# Side-chain swaps in a minibinder against a Blautia JAB domain-containing protein

The target was a JAB domain-containing protein from Blautia, or possibly one domain of it.

Target sequence: MTVKEYTTKLNNQKNTYLVECAEHICNECLDFPQKCFDFINQAFDASHLSEEHFYVIATDMKSNPIAVFDVAHGSVDGTYIQPREILIRLLLCGASAAILVHNHPSGCPIPSEDDLTTTARLKESFQLIGLKLLDHIVVGREDFYSFRQQGILM

Starting binder sequence: HLSPAEQREQDLAKIRVFIRENVVDDEDDDTSDEAIDRMARITLENYFEPPGLSFDKRFRGLIIPFGSEDDAKQLLASVINATLLRAQ

Structure prediction before any mutation:
């Protein structure tokens, strides 16, 4: 089975719409952090990228992936990821839930204070509109950090 | 105060009004009551039925991250159009 990757464009009325730009193989639901790490590295080689990338995996309520987005790249300052950018993509693809993933080019998967603050704000935004934030995975060189496994997303 | 069935009917009525005002165009779309009702039911099933957020609560929740009622309307119209396309 395949998971479609989308980018966004504006139509003539300035409304956002999704455009498929790639497909990725995923043969299982992403109900465990290791599976998310493996999928993102298979799809994007995230552990080896020279810049930080922020990915969103859209899922149904059973953790089956329905879409993946490379939302932003470059500096990981919390100011470049606005909740609206994530929410618009999730709503347009019909997601019920999502998994956040970003990499640290340093190879250290420990989240920063900005990562913690951003994740908390995104969880609140998801709750407001009925979306579920399933996990946030920080990708290092050989390993990852899962917010859910560390008990932070409860 | 409303039962789940009453809430569903209230949401459906609000979605019909929203679709008529913000989603369909008399020039390009079927705007019959039957067509609007079909669109509203598809929308309700995909975005507004369980886990228990009413139309008003879901719409109000969009205003916060998007900053204005007009931007939230524009987004919701886009979401409804995308949903209807997938249901074809």
């Amino acid at each position: 089975m395949t998971v479609k990757e989308y980018t966004t464009k504006l139509n003539n009325q300035k409304n956002t719409y999704l455009v498929e730009c790639a497909e990725h193989i995923c043969n299982e639901c992403l109900d465990f952090p290791q599976k998310c790490f493996d999928f993102i590295n298979q799809a994007f080689d995230a552990s080896h990228l020279s810049e930080e990338h922020f990915y969103v995996i859209a899922t149904d309520m059973k953790s089956n992936p329905i879409a993946v987005f490379d939302v932003a790249h470059g500096s990981v300052d919390g100011t470049y990821i606005q909740p609206r950018e994530i929410l618009i993509r999730l709503l347009l693809c019909g997601a019920s839930a999502a998994i956040l993933v970003h990499n640290h080019p340093s190879g250290c998967p420990i989240p920063s204070e900005d990562d913690l603050t951003t994740t908390a704000r995104l969880k609140e935004s998801f709750q407001l509109i009925g979306l579920k934030l399933l996990d946030h995975i920080v990708v290092g060189r050989e390993d990852f950090y899962s917010f859910r496994q560390q008990g932070i997303l409860m | 105060h409303l039962s789940p069935a009453e809430q569903r009917e209230q949401d459906l009525a609000k979605i019909r009004v929203f679709i008529r005002e913000n989603v369909v165009d008399d020039e390009d779309d079927d705007t019959s009551d039957e067509a609007i009702d079909r669109m509203a039911r598809i929308t309700l099933e995909n975005y507004f039925e369980p886990p228990g957020l009413s139309f008003d609560k879901r719409f109000r929740g969009l205003i916060i991250p998007f900053g204005s009622e007009d931007d939230a309307k524009q987004l919701l119209a886009s979401v409804i159009n995308a949903t209807l396309l997938r249901a074809q």

All structures and binding effects here were computed rather than measured, so each should be read as a prediction.

## 1. K57I

K57I replaced a lysine in helix 3 of the binder that only grazed the target's L128. The variant's predicted grip on the target loosened, and the starting design remained the parent, the design on which the next variant was built.

I57 found no lasting partner, and the binder's L53 lost its packing against the target's I129. The swap may have unsettled the nearby loop while adding a hydrophobic side chain with nothing to cover.

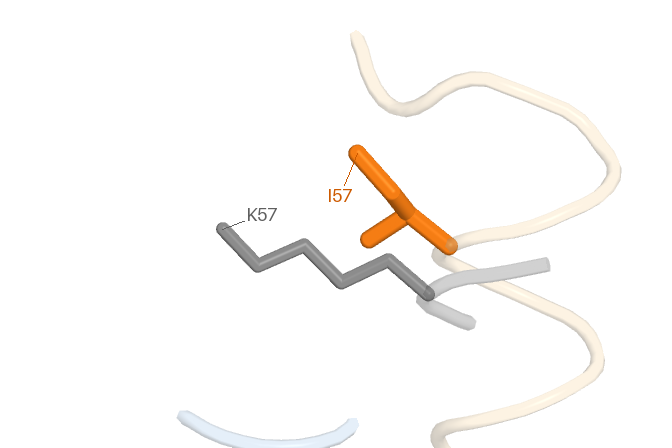
K57I, with the old side chain in gray and the new one in orange; target residues, blue in close-ups, are too distant to appear here. Throughout, dashed lines are the polar contacts of just the one model drawn; a bond that most other predictions lack is treated as absent in the text.

## 2. Y47L+R86W

This variant changed Y47 in helix 2, which rested on the target's L91, and R86 in helix 4, which hydrogen-bonded to the backbone of the target's L92 and lay against C93. For Y47L+R86W, predicted binding was far lower, and the parent was kept.

The binder could not be placed reliably on the target, so there were no new contacts to interpret. Leucine has less reach than tyrosine, and tryptophan lacks arginine's flexible, charged tip. Either swap, or both, could have caused the loss.

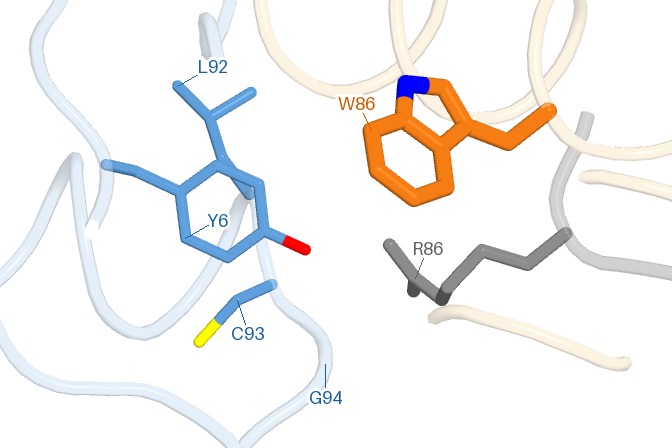
R86W, shown with the target's Y6, L92, C93 and G94.

## 3. P65V

P65V removed a proline in helix 3 that touched the target's L87. In this variant, the modelled association with the target was far stronger than in the parent, and it became the new parent.

V65 kept the contact with L87 and also reached the target's S125 and L128. Its branched hydrocarbon side chain probably helped bridge these helical stretches of the target. Valine also restores the backbone NH that proline lacks, which may have steadied the binder's helix.

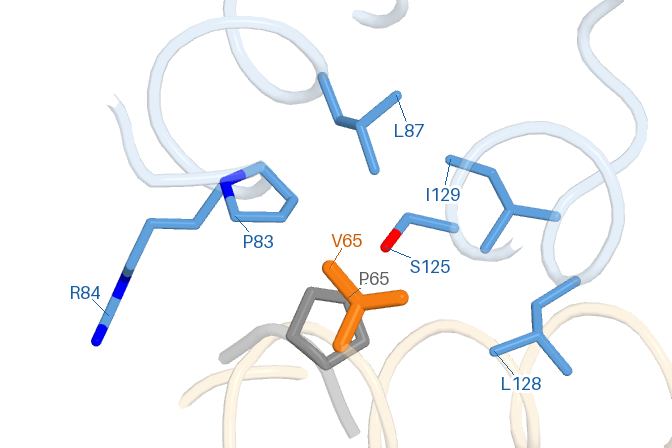
P65V among target residues including L87, S125, L128 and I129.

## 4. S78Y

S78Y put a large aromatic residue in helix 4, where serine had only brushed the target's N15 and L92. With this swap, the complex was predicted to form less readily, so serine stayed.

Y78 hydrogen-bonded to the target's N11 and leaned on N15, but the binder's F66 lost contact with the target's L87. Accommodating the ring may have shifted the binder on the hydrophobic surface. A new hydrogen bond has to be weighed against what changes elsewhere.

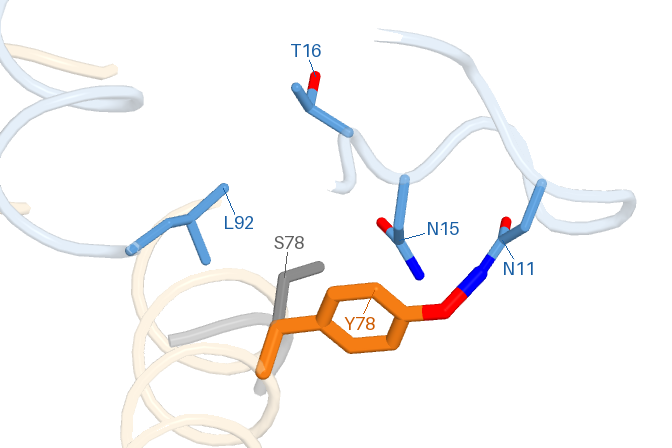
S78Y beside the target's N11, N15, T16 and L92.

## 5. L75I

L75I exchanged a helix 4 leucine, which sat against the target's I88, for its isomer. The predicted outcome was a gain of affinity, and the parent now carried P65V+L75I.

I75 still met I88, while the binder's F66 gained a contact with the target's L91. Isoleucine branches closer to the backbone than leucine does, and that shape may have let the neighboring side chains fit together better.

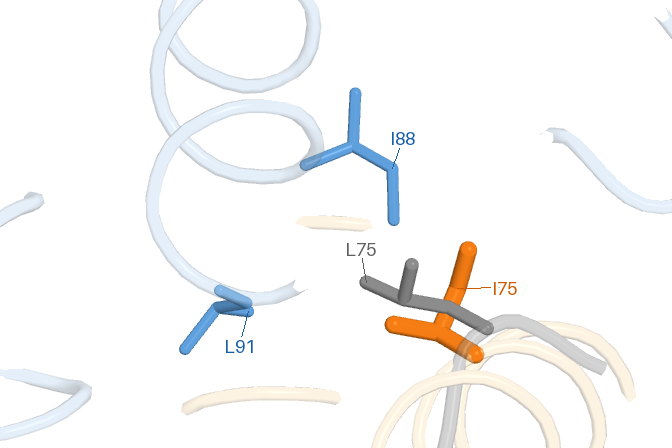
L75I with the target's I88 and L91.

## 6. F66S

F66S removed a helix 3 ring that spread across the target's R84, L87, I88 and L91. The variant's modelled grip neither tightened nor loosened appreciably, and the parent was retained.

S66 made only glancing contact with R84. However, the binder's V65 now touched the target's P83, and the binder's D71 settled against R84 in a salt bridge. These contacts may have offset the missing ring.

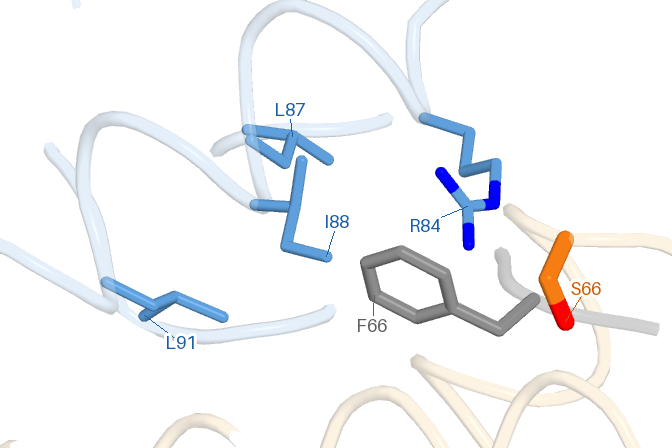
F66S facing the target's R84, L87, I88 and L91.

## 7. Y47F

Y47F took the hydroxyl off the helix 2 tyrosine that lay on the target's L91. For Y47F, computed binding was about steady, and tyrosine was kept.

F47 also lay on L91, suggesting that the ring mattered more than the hydroxyl. Elsewhere, gains and losses apparently balanced. The binder's V65 picked up packing with the target's L128, a contact that came and went between models, and with I129. The binder's L53 lost the target's I129 and G130, and the binder's L62 also lost I129.

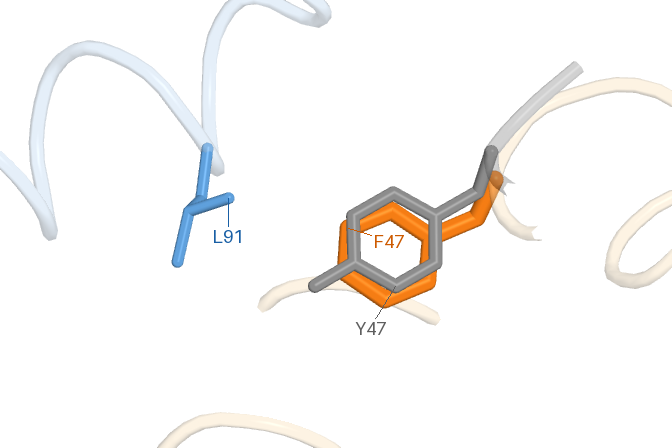
Y47F next to the target's L91.

## 8. P51T

P51T replaced a helix 2 proline that rested against the target's G130. In this variant, the association was predicted to be about as strong as in the parent, which stayed unchanged.

T51 preserved the G130 contact. The binder's D71 formed a salt bridge with the target's R84, while the binder's V65 gained the target's L128 and lost a contact with R84. Threonine, being similar in size, appeared to be an adequate substitute for proline.

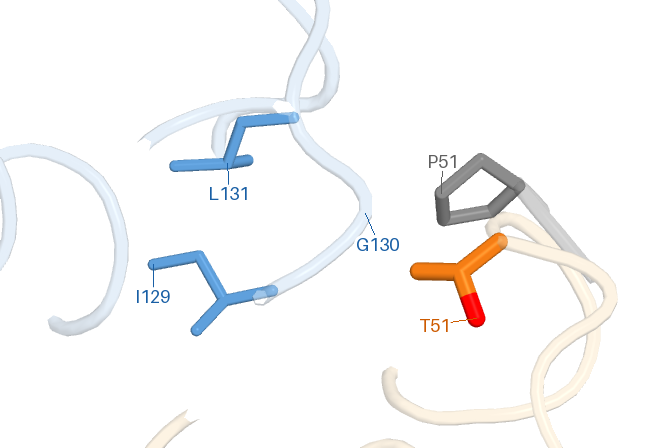
P51T near the target's I129, G130 and L131.

## 9. R58Y

R58Y changed a helix 3 arginine that hydrogen-bonded to the backbone of the target's I129. With tyrosine there, the complex was expected to form about as readily, and the swap was not carried forward.

Y58 packed against I129 instead. Nonpolar contact plausibly made up for the hydrogen bond, whose net value can be small where water competes for the same groups.

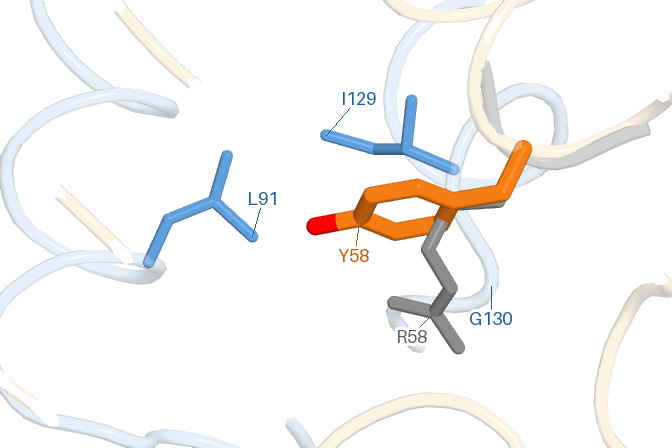
R58Y with the target's L91, I129 and G130.

## 10. F66I+I75H

These swaps altered F66, which covered the target's R84, L87, I88 and L91, and I75, which also touched I88. The predicted outcome for F66I+I75H was a large loss of affinity, and neither swap was kept.

No trustworthy bound arrangement emerged. Polar histidine may have been a poor partner for the target's I88, especially with the neighboring ring gone. The tolerance of F66S cast some suspicion on I75H, but isoleucine at 66 could have carried its own cost.

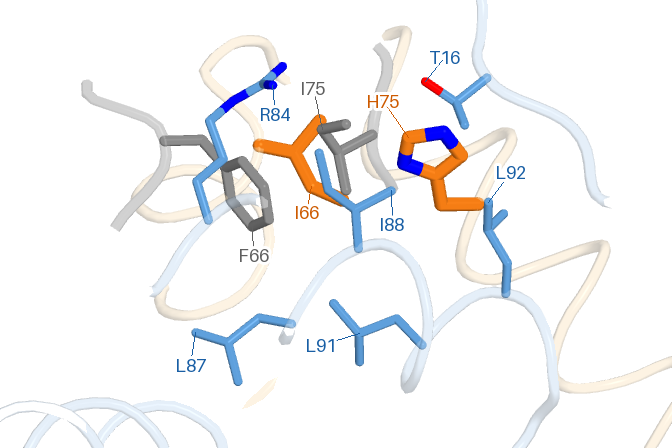
F66I+I75H among target residues including R84, L87, I88 and L91.

## 11. F66Q

F66Q put a polar amide in place of the same ring that covered the target's R84, L87, I88 and L91. The variant's predicted grip loosened, so phenylalanine remained.

Q66 hydrogen-bonded to R84 and lay along it, but did not keep the hydrophobic contacts. Serine had given those up too, so their loss alone was not the explanation. The difference may be that glutamine engaged R84 itself, without the compensating salt bridge from the binder's D71 that accompanied serine.

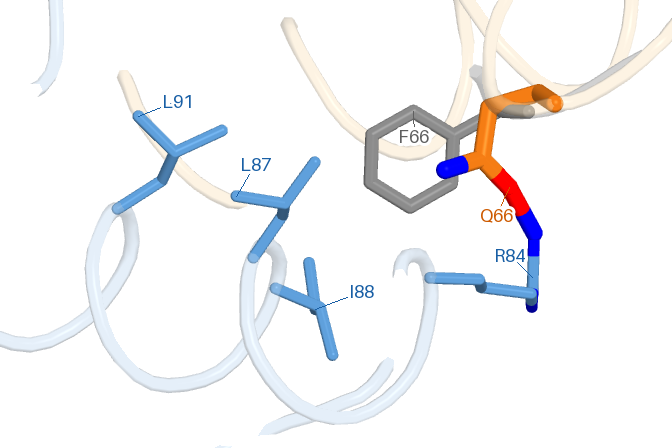
F66Q opposite the target's R84, L87, I88 and L91.

## 12. L53K

L53K introduced a charge into a binder loop, where leucine nestled against the target's I129 and G130. For L53K, modelled binding was lower, and the parent stood.

K53 retained only G130. The binder's R58 lost its hydrogen bond to the I129 backbone, although V65 gained packing with the target's L128. Since R58Y had shed that hydrogen bond without evident cost, the likelier problem was the loss of leucine's hydrophobic cover over I129.

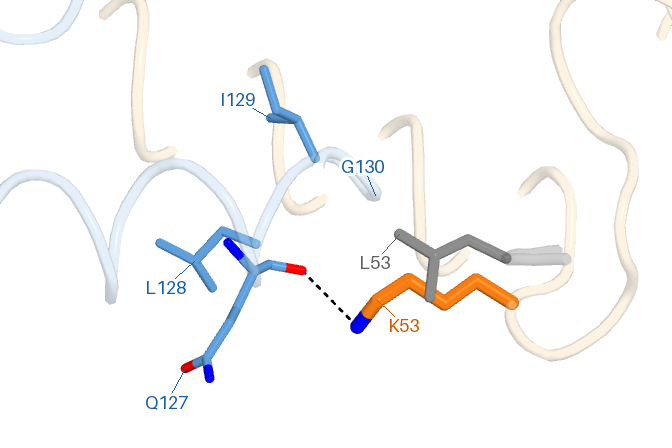
L53K alongside the target's Q127, L128, I129 and G130.

## 13. A82Q

A82Q lengthened a helix 4 alanine that, in the parent, scarcely reached the target's L92. In this variant, the computed association was weaker than in the parent, and alanine was retained.

Q82 made fuller contact with L92, so the contacts alone did not explain the result. One possibility is that pressing an amide against leucine stripped away water without supplying a hydrogen-bond partner.

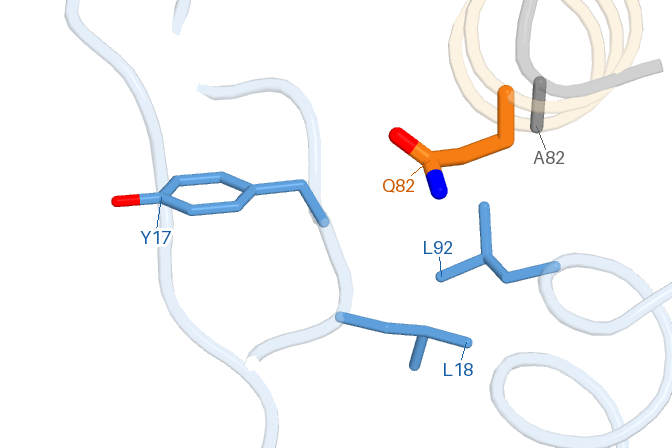
A82Q with the target's Y17, L18 and L92.

## 14. L53R+A82L

This variant replaced both the loop leucine that met the target's I129 and G130 and the alanine that skimmed the target's L92. With L53R+A82L, the complex was predicted to form far less readily, and the parent was kept.

L82 packed against L92, but R53 only brushed the target's Q127 and L128, and the binder's R58 again lost its hydrogen bond. Added contacts from V65 to the target's L128 and I129, and a backbone hydrogen bond from F66 to the target's R84, did not compensate. Arginine probably shared lysine's drawback at 53, and bulk at 82 may have hurt too, but their contributions could not be separated.

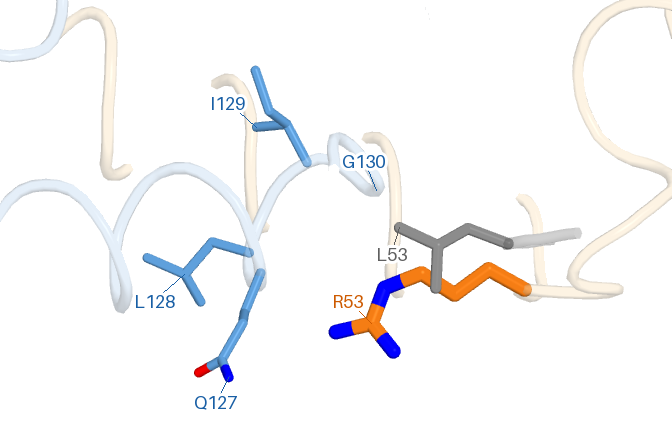
L53R beside the target's Q127, L128, I129 and G130.

## 15. P51S+R58M

These swaps replaced the proline resting on the target's G130 and the arginine hydrogen-bonded to the backbone of the target's I129. The predicted outcome for P51S+R58M was a gain of affinity, and both joined P65V+L75I in the parent.

S51 touched I129 and G130 only lightly, M58 lay against I129, and the binder's V65 gained packing with the target's L128. Flexible methionine may have fitted I129 better than rigid tyrosine had, or serine may have relaxed the end of helix 2. Neither swap was tried alone, so the credit belonged to the pair.

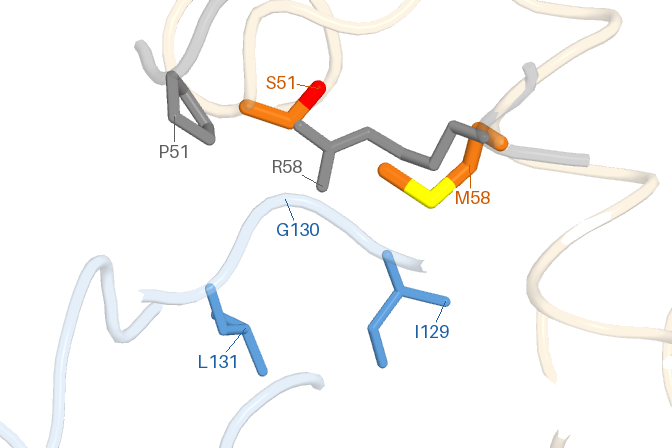
P51S+R58M around the target's I129, G130 and L131.

## 16. Q74N

Q74N shortened a helix 4 glutamine that both hydrogen-bonded to and leaned on the target's N15. The variant's computed grip was essentially unchanged, and glutamine stayed.

N74 hardly reached N15. The hydrogen bond to this target loop therefore seemed to contribute little, perhaps because water could satisfy both amides about equally well.

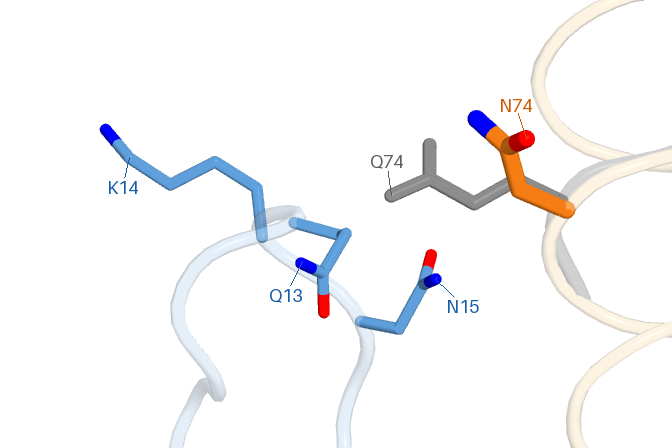
Q74N near the target's Q13, K14 and N15.

## 17. V79I

V79I added a carbon to a helix 4 valine seated against the target's L91. For V79I, predicted binding was lower, and valine was kept.

I79 still sat against L91, and the contacts offered no explanation. Valine may already have filled the available space.

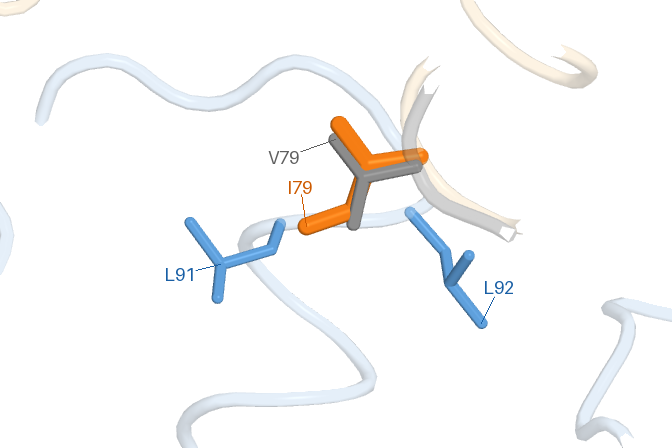
V79I with the target's L91 and L92.

## The best design and what the target wants

The best design carried P51S+R58M+P65V+L75I. It was predicted to bind far better than the starting design, and its interface was modelled with confidence.

Final binder sequence: HLSPAEQREQDLAKIRVFIRENVVDDEDDDTSDEAIDRMARITLENYFEPSGLSFDKMFRGLIIVFGSEDDAKQILASVINATLLRAQ

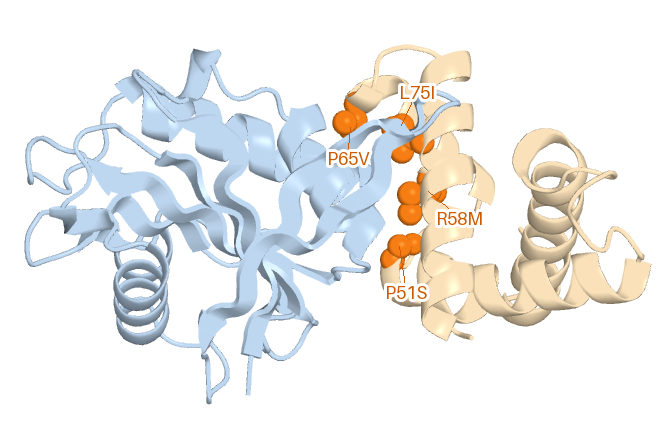
The whole final complex, with the target in pale blue, the binder in pale orange and the side chains that differ from the start as orange spheres.

The predictions favored closely fitted hydrophobic side chains over two helical stretches of the target, one bearing L87, I88 and L91 and the other S125, L128 and I129. Valine at binder position 65 spanned both and gave the clearest single gain. On the first stretch, the preferred binder residues were isoleucine at 75 and valine at 79, with either tyrosine or phenylalanine at 47. Phenylalanine at 66 covered this surface broadly, although serine did about as well. On the second stretch, the predictions favored leucine at 53, and methionine at 58 together with serine at 51. The binder's L62 and I64 also packed there but were never varied.

Polar contacts completed the interface, with the binder's D71 paired with the target's R84, its Q74 with the target's N15, and its R86 with the backbone of the target's L92. The Q74 hydrogen bond appeared dispensable, and the other two residues were not tested on their own.

The predictions disfavored proline at binder position 65, positive charge at 53, isoleucine at 57, glutamine at 66 and the larger side chains tried at 78, 79 and 82, as well as the pairs Y47L+R86W and F66I+I75H. Overall, they favored matching the shape of the target's hydrophobic surface over adding bulk or hydrogen bonds.